# Tuning an antibody Fv against Caenorhabditis elegans thymidylate kinase

Target, thymidylate kinase (dtmk-1): MATDQKRGLLIVFEGLDRSGKSTQAKRLVESINKKSTESGDASSSPSAVLQAFPDRSSSIGKLIDQYLRKEIDMDEHALHLLFSADRFSKNQMIRDNIAKGIDVICDRYCYSGVAYSLAKGLPEQWVRSSDVGLPKPDAVLFFDVSPEVAAQRGGFGEERLETATIQQKVAAVMPTLRDDAYWKTVNADGDLDSVEKNVFRIYENLDREKPFESLEKI

Starting Fv: VH: QITLKESGPTLVKPTQTLTLTCTVSGFSLSSYGVHWIRQPPGKALEWLGVIYSGGSTDYNAAFMSRLTITKDNSKNQVVLTMNNMDPVDTATYYCARKGYYGWGSYFDYWGQGTLVTVSS VL: DIQMTQSPSSLSASVGDRVTITCKASQDIWDYVAWYQQKPGKAPKLLIYDASNLETGVPDRFSGSGYGTDFTFTISSLQPEDIATYFCQQYDNYPLTFGQGTKLEIK

Modelled complex:
């Protein structure tokens, strides 16, 4: 590994259900990789990868998926720790991609885990402690959508955490996790194309002159 | 109603330390960073620094050797401390809140400002 | 540091006139420009952010445009209450920097 190689960035997308964040995360990864191809660099590696949390294809994620689909019940503390364990199970993959100069775009991260557990009334100090040691994002793009716009975007109420009551409580908690040193709020009420342009401009303005050693931990 | 208000001395002697307090209302310091900006008489605004909602700071390199920004979230107060004042530091000092949306630090709410005169 | 060069430094116009103020950045700053109005004895008031986005509650006679290094602020039909000094600000990189201002007077 060359000491002059720029590391990749850890970029986290957070927001309520139906904020458009998942669509925007996919679009950002596609745009980064398309731009790499257009520069004539036909590398065998992508320039960016998408990582969703929970990862419903993993062993831990499949158990979380059963809970979300209402197929099993579990203690809320156990659930919180499973979400955290799912994130830690990807810790090395995230670090490896960043070391190779590959951006990692996360669709949800520990901030979702904290917000949902606090909304359920779990103790704050305990809830915040389980993710200590994860890589700290270089940026968190928080997708702020009005409740009216979110409600009109189909598929609502199918899973355990998709009720209006939980979403309202999460909406009240999520701003308390904000640190505007690296959190950027995106107005998600606009059309998908206008939001995409704003997201890409935020991405392009991020500082990329970072050695690997500058990747911090939570 | 969102407000910011600067308070502190209006007259400071050269070499003394200036301490200004920004008291905020209508929003939480745990959710928004606060910036300090000054305006020398008849001159452009100068950005001094910021304390972010998470408590980290950034300073203008021209002032960082003598500038400290701290806060107390429970008191809704942000404090600017500037050492070794000089007559060229005479200015109106503002605190301001970063806008909620977008990338960078534009300021949607400002305090009324306080004129600080530095003279013997 | 990114310098913001604003022109003109002062401007006199009649009610109903179209007014144009420009800012030029010393390097590419994308659209990371805000425009402020400062009335005598008052704090600055945000009018426009991200070069062209009108802040809530600001009359639509105010507008902005530009990308890269050249930015324009326009009042489409000047009103008596628009007497003020107007500033641009860049926020692409620290330190944040401001234009020197344009003092607008009504004839």
């Amino acid at each position: 590994m060359a000491t002059d190689q720029k590391r990749g960035l850890l970029i986290v997308f957070e927001g309520l259900d139906r904020s458009g964040k998942s669509t925007q995360a996919k679009r950002l990864v596609e745009s980064i990789n398309k731009k790499s191809t257009e520069s004539g660099d036909a590398s065998s590696s992508p320039s960016a990868v998408l990582q969703a949390f929970p990862d419903r294809s993993s062993s831990i994620g499949k158990l979380i998926d059963q809970y979300l689909r209402k197929e099993i019940d579990m203690d809320e503390h156990a659930l919180h720790l499973l979400f955290s364990a799912d994130r830690f199970s990807k810790n090395q993959m995230i670090r490896d991609n960043i070391a190779k100069g590959i951006d990692v775009i996360c669709d949800r991260y520990c901030y979702s885990g904290v917000a949902y557990s606090l909304a359920k009334g779990l103790p704050e100090q305990w809830v915040r402690s389980s993710d200590v040691g994860l890589p700290k994002p270089d940026a968190v793009l928080f997708f702020d959508v009005s409740p009216e716009v979110a409600a009109q975007r189909g598929g609502f109420g199918e899973e355990r955490l998709e009720t209006a009551t939980i979403q309202q409580k999460v909406a009240a908690v999520m701003p308390t996790l904000r640190d505007d040193a690296y959190w950027k709020t995106v107005n998600a009420d606009g059309d998908l194309d206008s939001v995409e342009k704003n997201v890409f401009r935020i991405y392009e303005n991020l500082d990329r002159e970072k050695p690997f050693e500058s990747l911090e931990k939570i | 109603q969102i407000t910011l208000k600067e308070s502190g001395p209006t007259l400071v002697k050269p070499t003394q330390t200036l301490t200004l307090t920004c008291t905020v209302s209508g929003f939480s310091l745990s959710s928004y960073g606060v910036h300090w900006i000054r305006q020398p008489p008849g001159k452009a605004l100068e950005w001094l620094g910021v304390i972010y909602s998470g408590g980290s700071t950034d300073y203008n390199a021209a002032f960082m050797s003598r500038l400290t920004i701290t806060k107390d979230n429970s008191k809704n107060q942000v404090v600017l401390t500037m050492n070794n004042m000089d007559p060229v530091d005479t200015a109106t000092y503002y605190c301001a809140r970063k806008g909620y949306y977008g990338w960078g630090s534009y300021f949607d709410y400002w305090g009324q400002g306080t004129l600080v005169t530095v003279s013997s | 540091d990114i310098q913001m060069t604003q022109s003109p430094s002062s401007l006199s116009a009649s009610v109903g006139d179209r007014v144009t103020i420009t800012c030029k950045a010393s390097q590419d700053i994308w659209d990371y420009v805000a425009w402020y109005q400062q009335k005598p004895g008052k704090a600055p008031k945000l009018l426009i952010y991200d070069a062209s986005n009108l802040e809530t509650g600001v009359p639509d006679r105010f507008s902005g445009s530009g990308y890269g290094t050249d930015f324009t602020f326009t009042i489409s039909s000047l009103q008596p209450e628009d007497i003020a000094t107007y500033f641009c600000q860049q926020y692409d990189n620290y330190p944040l920097t401001f234009g020197q201002g344009t003092k607008l007077e009504i004839k």

The Fv sits across a loop, a stretch of strand and a helix. CDR-H1 and CDR-H2 hold the target loop from Arg178 to Ala181, largely through hydrogen bonds involving backbone atoms. CDR-H3 lies along the target strand from Lys184 to Asn187 and reaches Asp144, while VH Trp103 rests between target Lys184 and Ile202, Asn205 and Leu206. CDR-L1 meets the target helix at Arg201, Glu204 and Asn205.

All the structures and binding outcomes here come from a predictive model, and none has been measured. Residues are numbered sequentially along each chain, without an antibody numbering scheme.

## VL Trp30Tyr + VL Thr56Arg

VL Trp30Tyr + VL Thr56Arg is probably a poorer predicted binder than the starting Fv, which remains the current lead. The indole of VL Trp30 lies against target Glu204. Tyrosine instead leans on target Arg208 and hydrogen-bonds to it, a reasonable pairing of phenol and guanidinium. VL position 56 has no lasting contact as either threonine or arginine, so the contacts offer no clear reason for the likely decline.

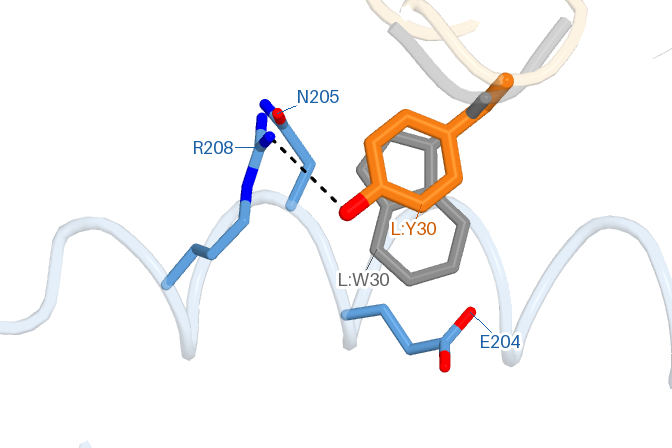
VL Trp30Tyr, with the old side chain in gray, the new one in orange, and target Glu204, Asn205 and Arg208 in blue. These views use one predicted model apiece and draw its polar contacts as dashes; the text counts only contacts that most of the models share.

## VH Ser31Tyr + VL Trp30Tyr

Combining VH Ser31Tyr + VL Trp30Tyr gives a poorer predicted binder, and the starting Fv stays. In that design, VH Ser31 hydrogen-bonds through its backbone to target Arg178, and VL Trp30 touches target Glu204. The mutant cannot be placed reliably, so there are no new contacts to compare. A bulky ring may be awkward beside the target loop, but this pair does not isolate that effect.

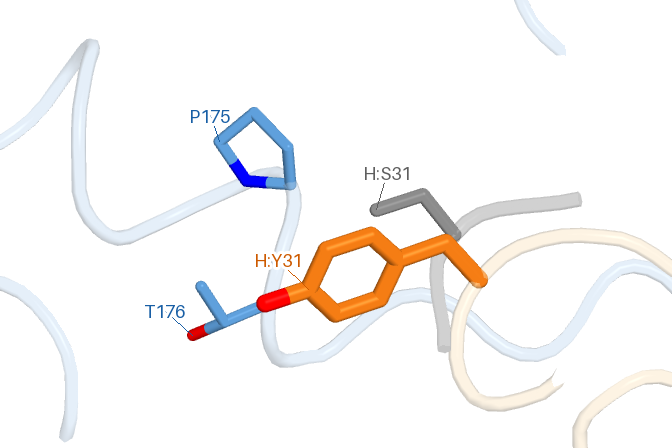
VH Ser31Tyr, shown with target Pro175 and Thr176.

## VH Asp58Lys + VL Trp30Tyr

VH Asp58Lys + VL Trp30Tyr is a far better predicted binder and becomes the current lead. VL Tyr30 again trades target Glu204 for packing and a hydrogen bond with Arg208. VH position 58, in CDR-H2, reverses its charge without settling against the target in either form.

Since the tyrosine also appears in the earlier mutants, it is tempting to credit the lysine. Each of those carries another substitution, however, and the contacts do not explain so large a gain.

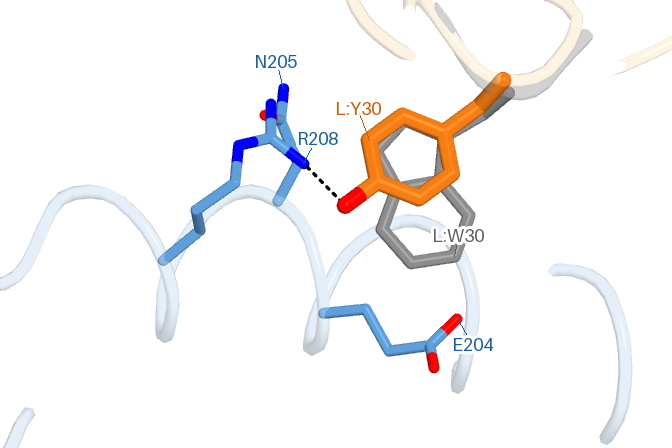
VL Trp30Tyr beside target Glu204, Asn205 and Arg208.

## VH Lys58Asp + VL Asp28Arg

With VH Lys58Asp + VL Asp28Arg, the Fv is a far poorer predicted binder, and neither substitution is kept. Neither position holds the target steadily in the current lead, and the mutant has no trustworthy placement. Both substitutions reverse a charge, so longer-range electrostatics or loop shape could be involved, but no lost side-chain contact accounts for the drop.

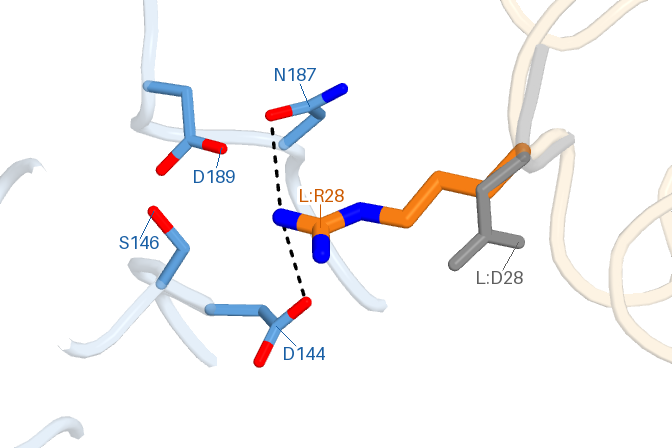
VL Asp28Arg, with the old binder laid onto the new pose and target Asp144, Ser146, Asn187 and Asp189 drawn.

## VH Lys58Asp + VH Gly102Leu

VH Lys58Asp + VH Gly102Leu is also a far poorer predicted binder than the current lead. VH Gly102 makes a main-chain hydrogen bond with the backbone of target Thr185, whereas VH Lys58 has no regular partner. The mutant's position on the target is uncertain. Backbone pairing demands a close approach, and glycine plausibly allows a fit that leucine cannot, although the accompanying reversion prevents a firm assignment.

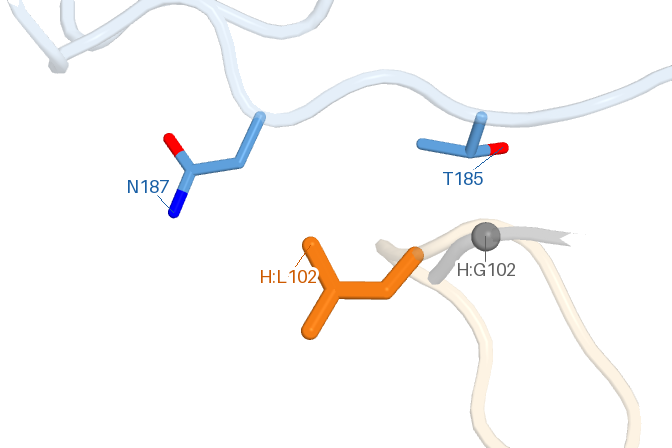
VH Gly102Leu, shown with target Thr185 and Asn187.

## VH Lys58Asp + VH Ser105Ala

The mutant VH Lys58Asp + VH Ser105Ala is a poorer predicted binder and is set aside. Neither position engages the target consistently, before or after. Elsewhere, VH Tyr101 regains the hydrogen bond and packing with target Asp144 that it has in the starting Fv, and VL Tyr32 settles against target Arg201. These additions leave the decline unexplained, a reminder that extra contacts need not improve a prediction.

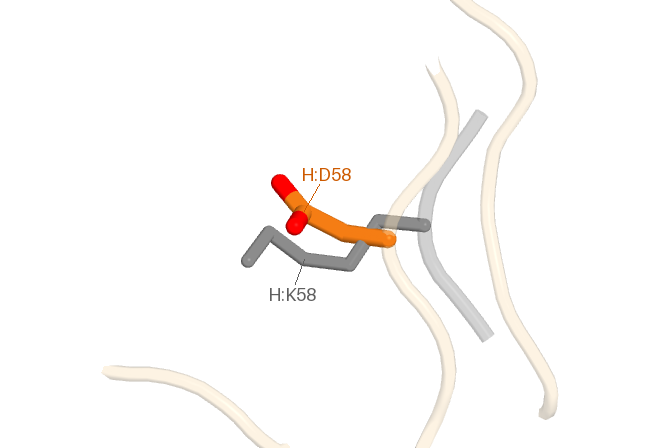
VH Lys58Asp, with no target residue near enough to be drawn.

## VH Tyr101Lys + VL Asp92Arg

VH Tyr101Lys + VL Asp92Arg yields a far poorer predicted binder, leaving the current lead in place. In the lead, the VH Tyr101 ring covers target Thr185, Val186 and Asn187, and VL Asp92 forms a salt bridge with target Arg208. No dependable complex emerges for the mutant. Either substitution could be responsible: lysine lacks a flat face to lay on the strand, and arginine puts a positive charge where an acid pairs with Arg208.

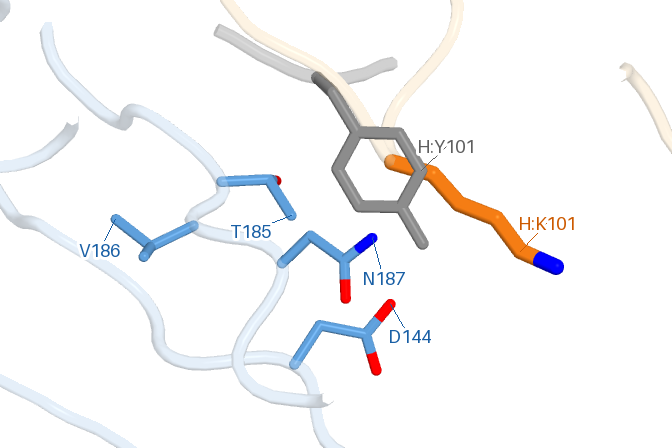
VH Tyr101Lys, shown with target Asp144, Thr185, Val186 and Asn187.

## VH His35Asn + VH Lys58Asp + VH Ser105Asp + VL Asp50Glu + VL Tyr91His

VH His35Asn + VH Lys58Asp + VH Ser105Asp + VL Asp50Glu + VL Tyr91His is a far better predicted binder, and the whole set passes into the current lead. Of these positions, only VL 50 has a steady contact beforehand, and its salt bridge with target Arg201 dwindles to a glancing touch with glutamate. The others remain without steady partners.

The remaining changes are indirect. VH Ser31 gains a hydrogen bond to the backbone of target Pro175, and VH Lys98 comes against target Asp180 and bonds to its backbone. Meanwhile VH Tyr100 lets go of target Asp144, and VL Tyr32 loses its bond to the backbone of target Arg201. The substitutions may reseat the binding loops, though none can be credited individually. Aspartate is back at VH 58, so lysine there is evidently dispensable in this setting.

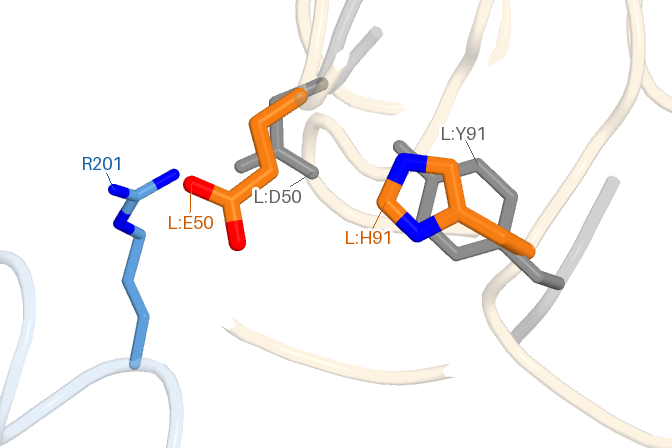
VL Asp50Glu and VL Tyr91His, shown with target Arg201.

## VH Tyr101Asn + VL Tyr30Gln

Against the new lead, VH Tyr101Asn + VL Tyr30Gln is a poorer predicted binder and is dropped. VH Tyr101 hydrogen-bonds to target Asp144 and spreads over that residue and Thr185 to Asn187, whereas asparagine only brushes Thr185 and Asn187. VL position 30 grazes the target helix as either residue.

VH Tyr100 takes up target Asp144 and VL Tyr32 recovers its bond to target Arg201, while VH Lys98 and VL Asp92 lose hydrogen bonds to target Asp180 and Asn205, respectively. Losing the aromatic cover on the strand seems the likeliest cost, though it is not tested alone.

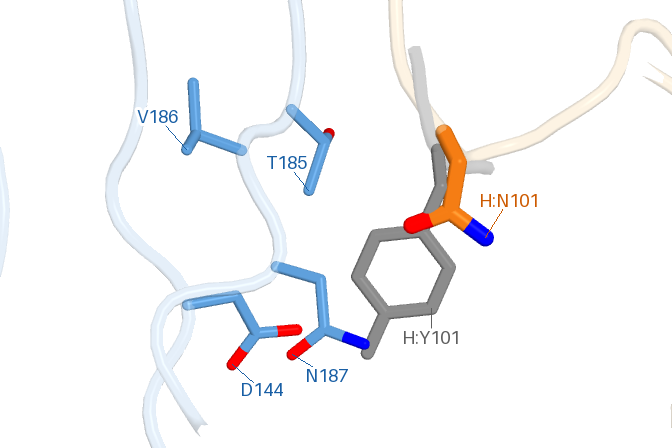
VH Tyr101Asn beside target Asp144, Thr185, Val186 and Asn187.

## VH Ser31Tyr + VH Tyr101His + VL Asn93His

VH Ser31Tyr + VH Tyr101His + VL Asn93His makes a poorer predicted binder, so the current lead stands. VH Tyr31 keeps the main-chain bond to target Arg178 but exchanges serine's bond to Pro175 for contact with Thr176, so a ring can be accommodated here. VH His101 merely skims target Thr185, and VL position 93 has no lasting contact either way.

Again VH Tyr100 picks up target Asp144 and VH Lys98 loses its bond to target Asp180, while VL Tyr32 bonds to target Arg201. Histidine, like asparagine, appears too small to span the surface that tyrosine covers, although the lost serine bond may also matter.

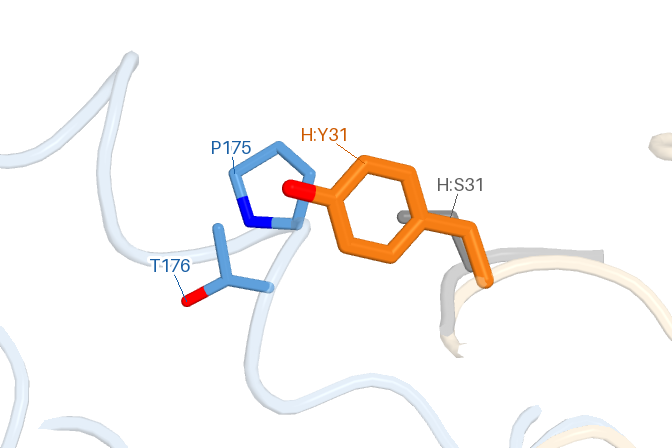
VH Ser31Tyr beside target Pro175 and Thr176.

## VL Glu50Asp + VL Asn53Tyr + VL Leu96Trp

VL Glu50Asp + VL Asn53Tyr + VL Leu96Trp is about as good a predicted binder as the current lead and is not carried forward. The shorter acid at VL 50 gives up its faint contact with target Arg201, VL Tyr53 just reaches target Asn198, and VL 96 has no steady partner as either residue.

VL Tyr30 and the framework residue VL Tyr67 now rest on target Arg201, and the VH Gly54 backbone bonds to target Lys217. VH Lys98 loses its bond to target Asp180 but also escapes the nearby positive charge of target Lys184. These gains and losses may roughly cancel.

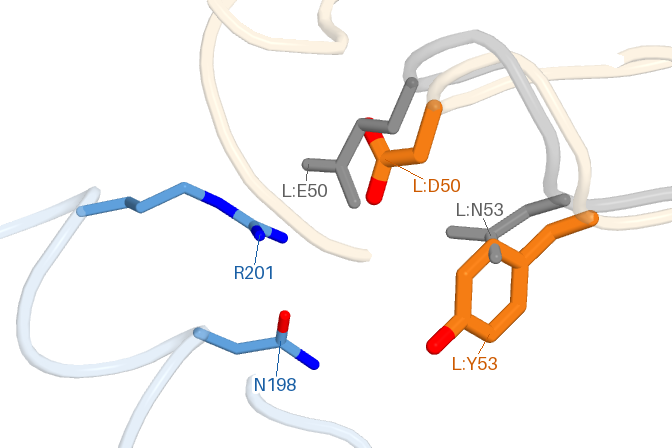
VL Glu50Asp and VL Asn53Tyr, shown with target Asn198 and Arg201.

## VL Glu50Asp + VL Ser52Asp + VL Leu96Trp

VL Glu50Asp + VL Ser52Asp + VL Leu96Trp is a slightly better predicted binder and takes over as the current lead. None of the new side chains holds the target steadily, and the light touch of VL Glu50 on target Arg201 disappears. As in the previous mutant, VH Gly54 bonds to target Lys217, VL Tyr30 lies against Arg201, and VH Lys98 loses both its bond to target Asp180 and its closeness to Lys184.

The two mutants differ only at VL 52 and 53. An added acid may suit the positive charge of target Arg201 from a distance, but the margin is small and no direct contact supports the idea.

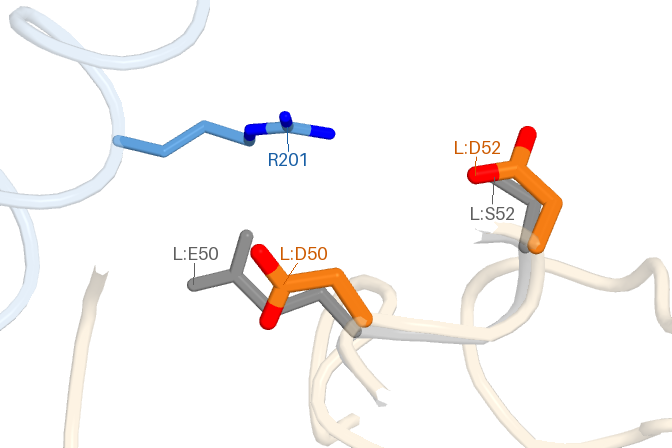
VL Glu50Asp and VL Ser52Asp, shown with target Arg201.

## VH Tyr52Asn + VH Ser53Tyr + VH Tyr101Phe

The combination VH Tyr52Asn + VH Ser53Tyr + VH Tyr101Phe is a far poorer predicted binder and is discarded. In the current lead, VH Tyr52 lies over target Asp180 and Ala181, VH Ser53 hydrogen-bonds to target Arg178 and Asp180, and VH Tyr101 bonds to target Asp144 while covering the strand. The mutant cannot be positioned with any assurance. It removes a ring at 52, puts bulk into a close polar network at 53 and deletes the hydroxyl at 101, and any of these could contribute.

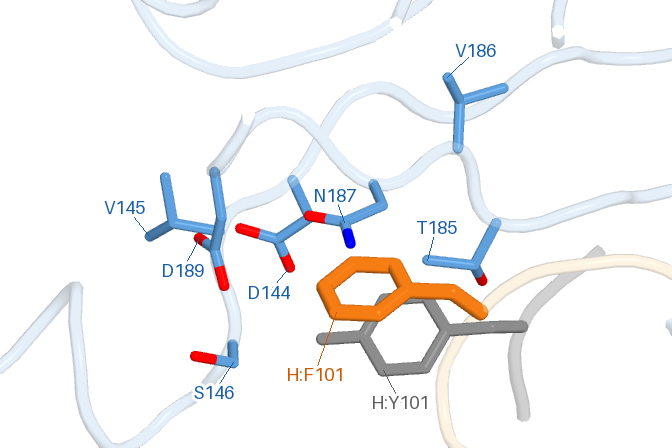
VH Tyr101Phe, shown with target Asp144 to Ser146, Thr185 to Asn187, and Asp189.

## VH Tyr52Val

On its own, VH Tyr52Val gives a far poorer predicted binder, and tyrosine is retained. The ring normally rests on target Asp180 and Ala181, and with valine no reliable complex is modelled. Here the loss can be assigned to a single substitution. A short, branched side chain probably cannot reach across the target loop, and the ring may also brace the neighbouring hydrogen bonds of CDR-H2.

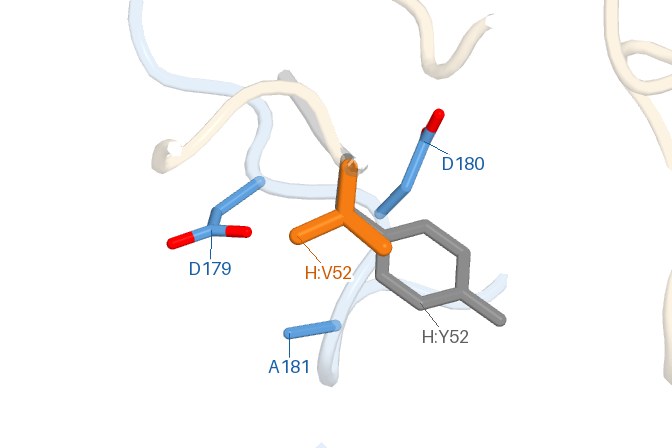
VH Tyr52Val, shown with target Asp179, Asp180 and Ala181.

## The resulting Fv

The best design overall is the lead produced by VL Glu50Asp + VL Ser52Asp + VL Leu96Trp: VH: QITLKESGPTLVKPTQTLTLTCTVSGFSLSSYGVNWIRQPPGKALEWLGVIYSGGSTDYNAAFMSRLTITKDNSKNQVVLTMNNMDPVDTATYYCARKGYYGWGDYFDYWGQGTLVTVSS VL: DIQMTQSPSSLSASVGDRVTITCKASQDIYDYVAWYQQKPGKAPKLLIYDADNLETGVPDRFSGSGYGTDFTFTISSLQPEDIATYFCQQHDNYPWTFGQGTKLEIK

Relative to the start, it carries VH His35Asn + VH Ser105Asp + VL Trp30Tyr + VL Ser52Asp + VL Tyr91His + VL Leu96Trp. It is a far better predicted binder, with a confidently modelled interface. Among the changed residues only VL Tyr30 contacts the target steadily, which suggests that much of the gain is indirect.

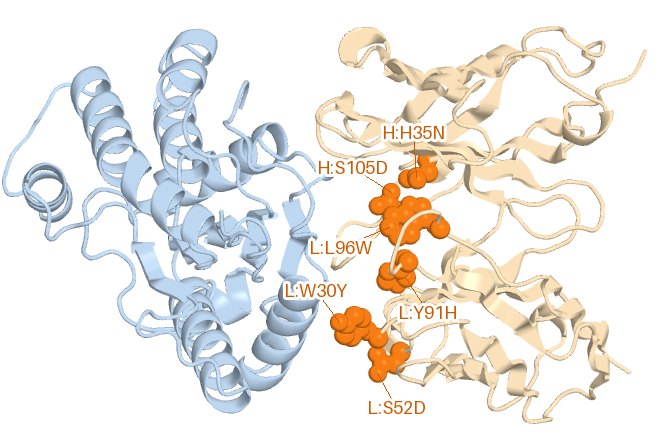
The whole final complex, with the target in pale blue, the Fv in pale orange and the side chains that differ from the start as orange spheres.

## What this target wants

At the target loop around Asp180, the predictions favor tyrosine at VH 52, the preference most directly tested. They also favor keeping the small residues VH Ser31, Gly33, Ser53 and Gly54, which hydrogen-bond at close range.

Along the strand, they favor tyrosine at VH 101, covering target Thr185 to Asn187 and bonding to Asp144, with glycine at VH 102 for backbone pairing. Both preferences rest on combined substitutions. VH Tyr100 and Trp103 supply further aromatic packing, though neither is varied.

At the helix, the favored design surrounds target Arg201 with VL Tyr30, Tyr67 and the acid Asp31, while VL Asp92 hydrogen-bonds to target Asn205.

The predictions argue against shrinking VH 52 and, less directly, against replacing VH Tyr101, adding bulk at VH 31, 53 or 102, or putting arginine in place of the acids at VL 28 and 92. They favor preserving the heavy chain's contact residues and varying the supporting positions around them in combination.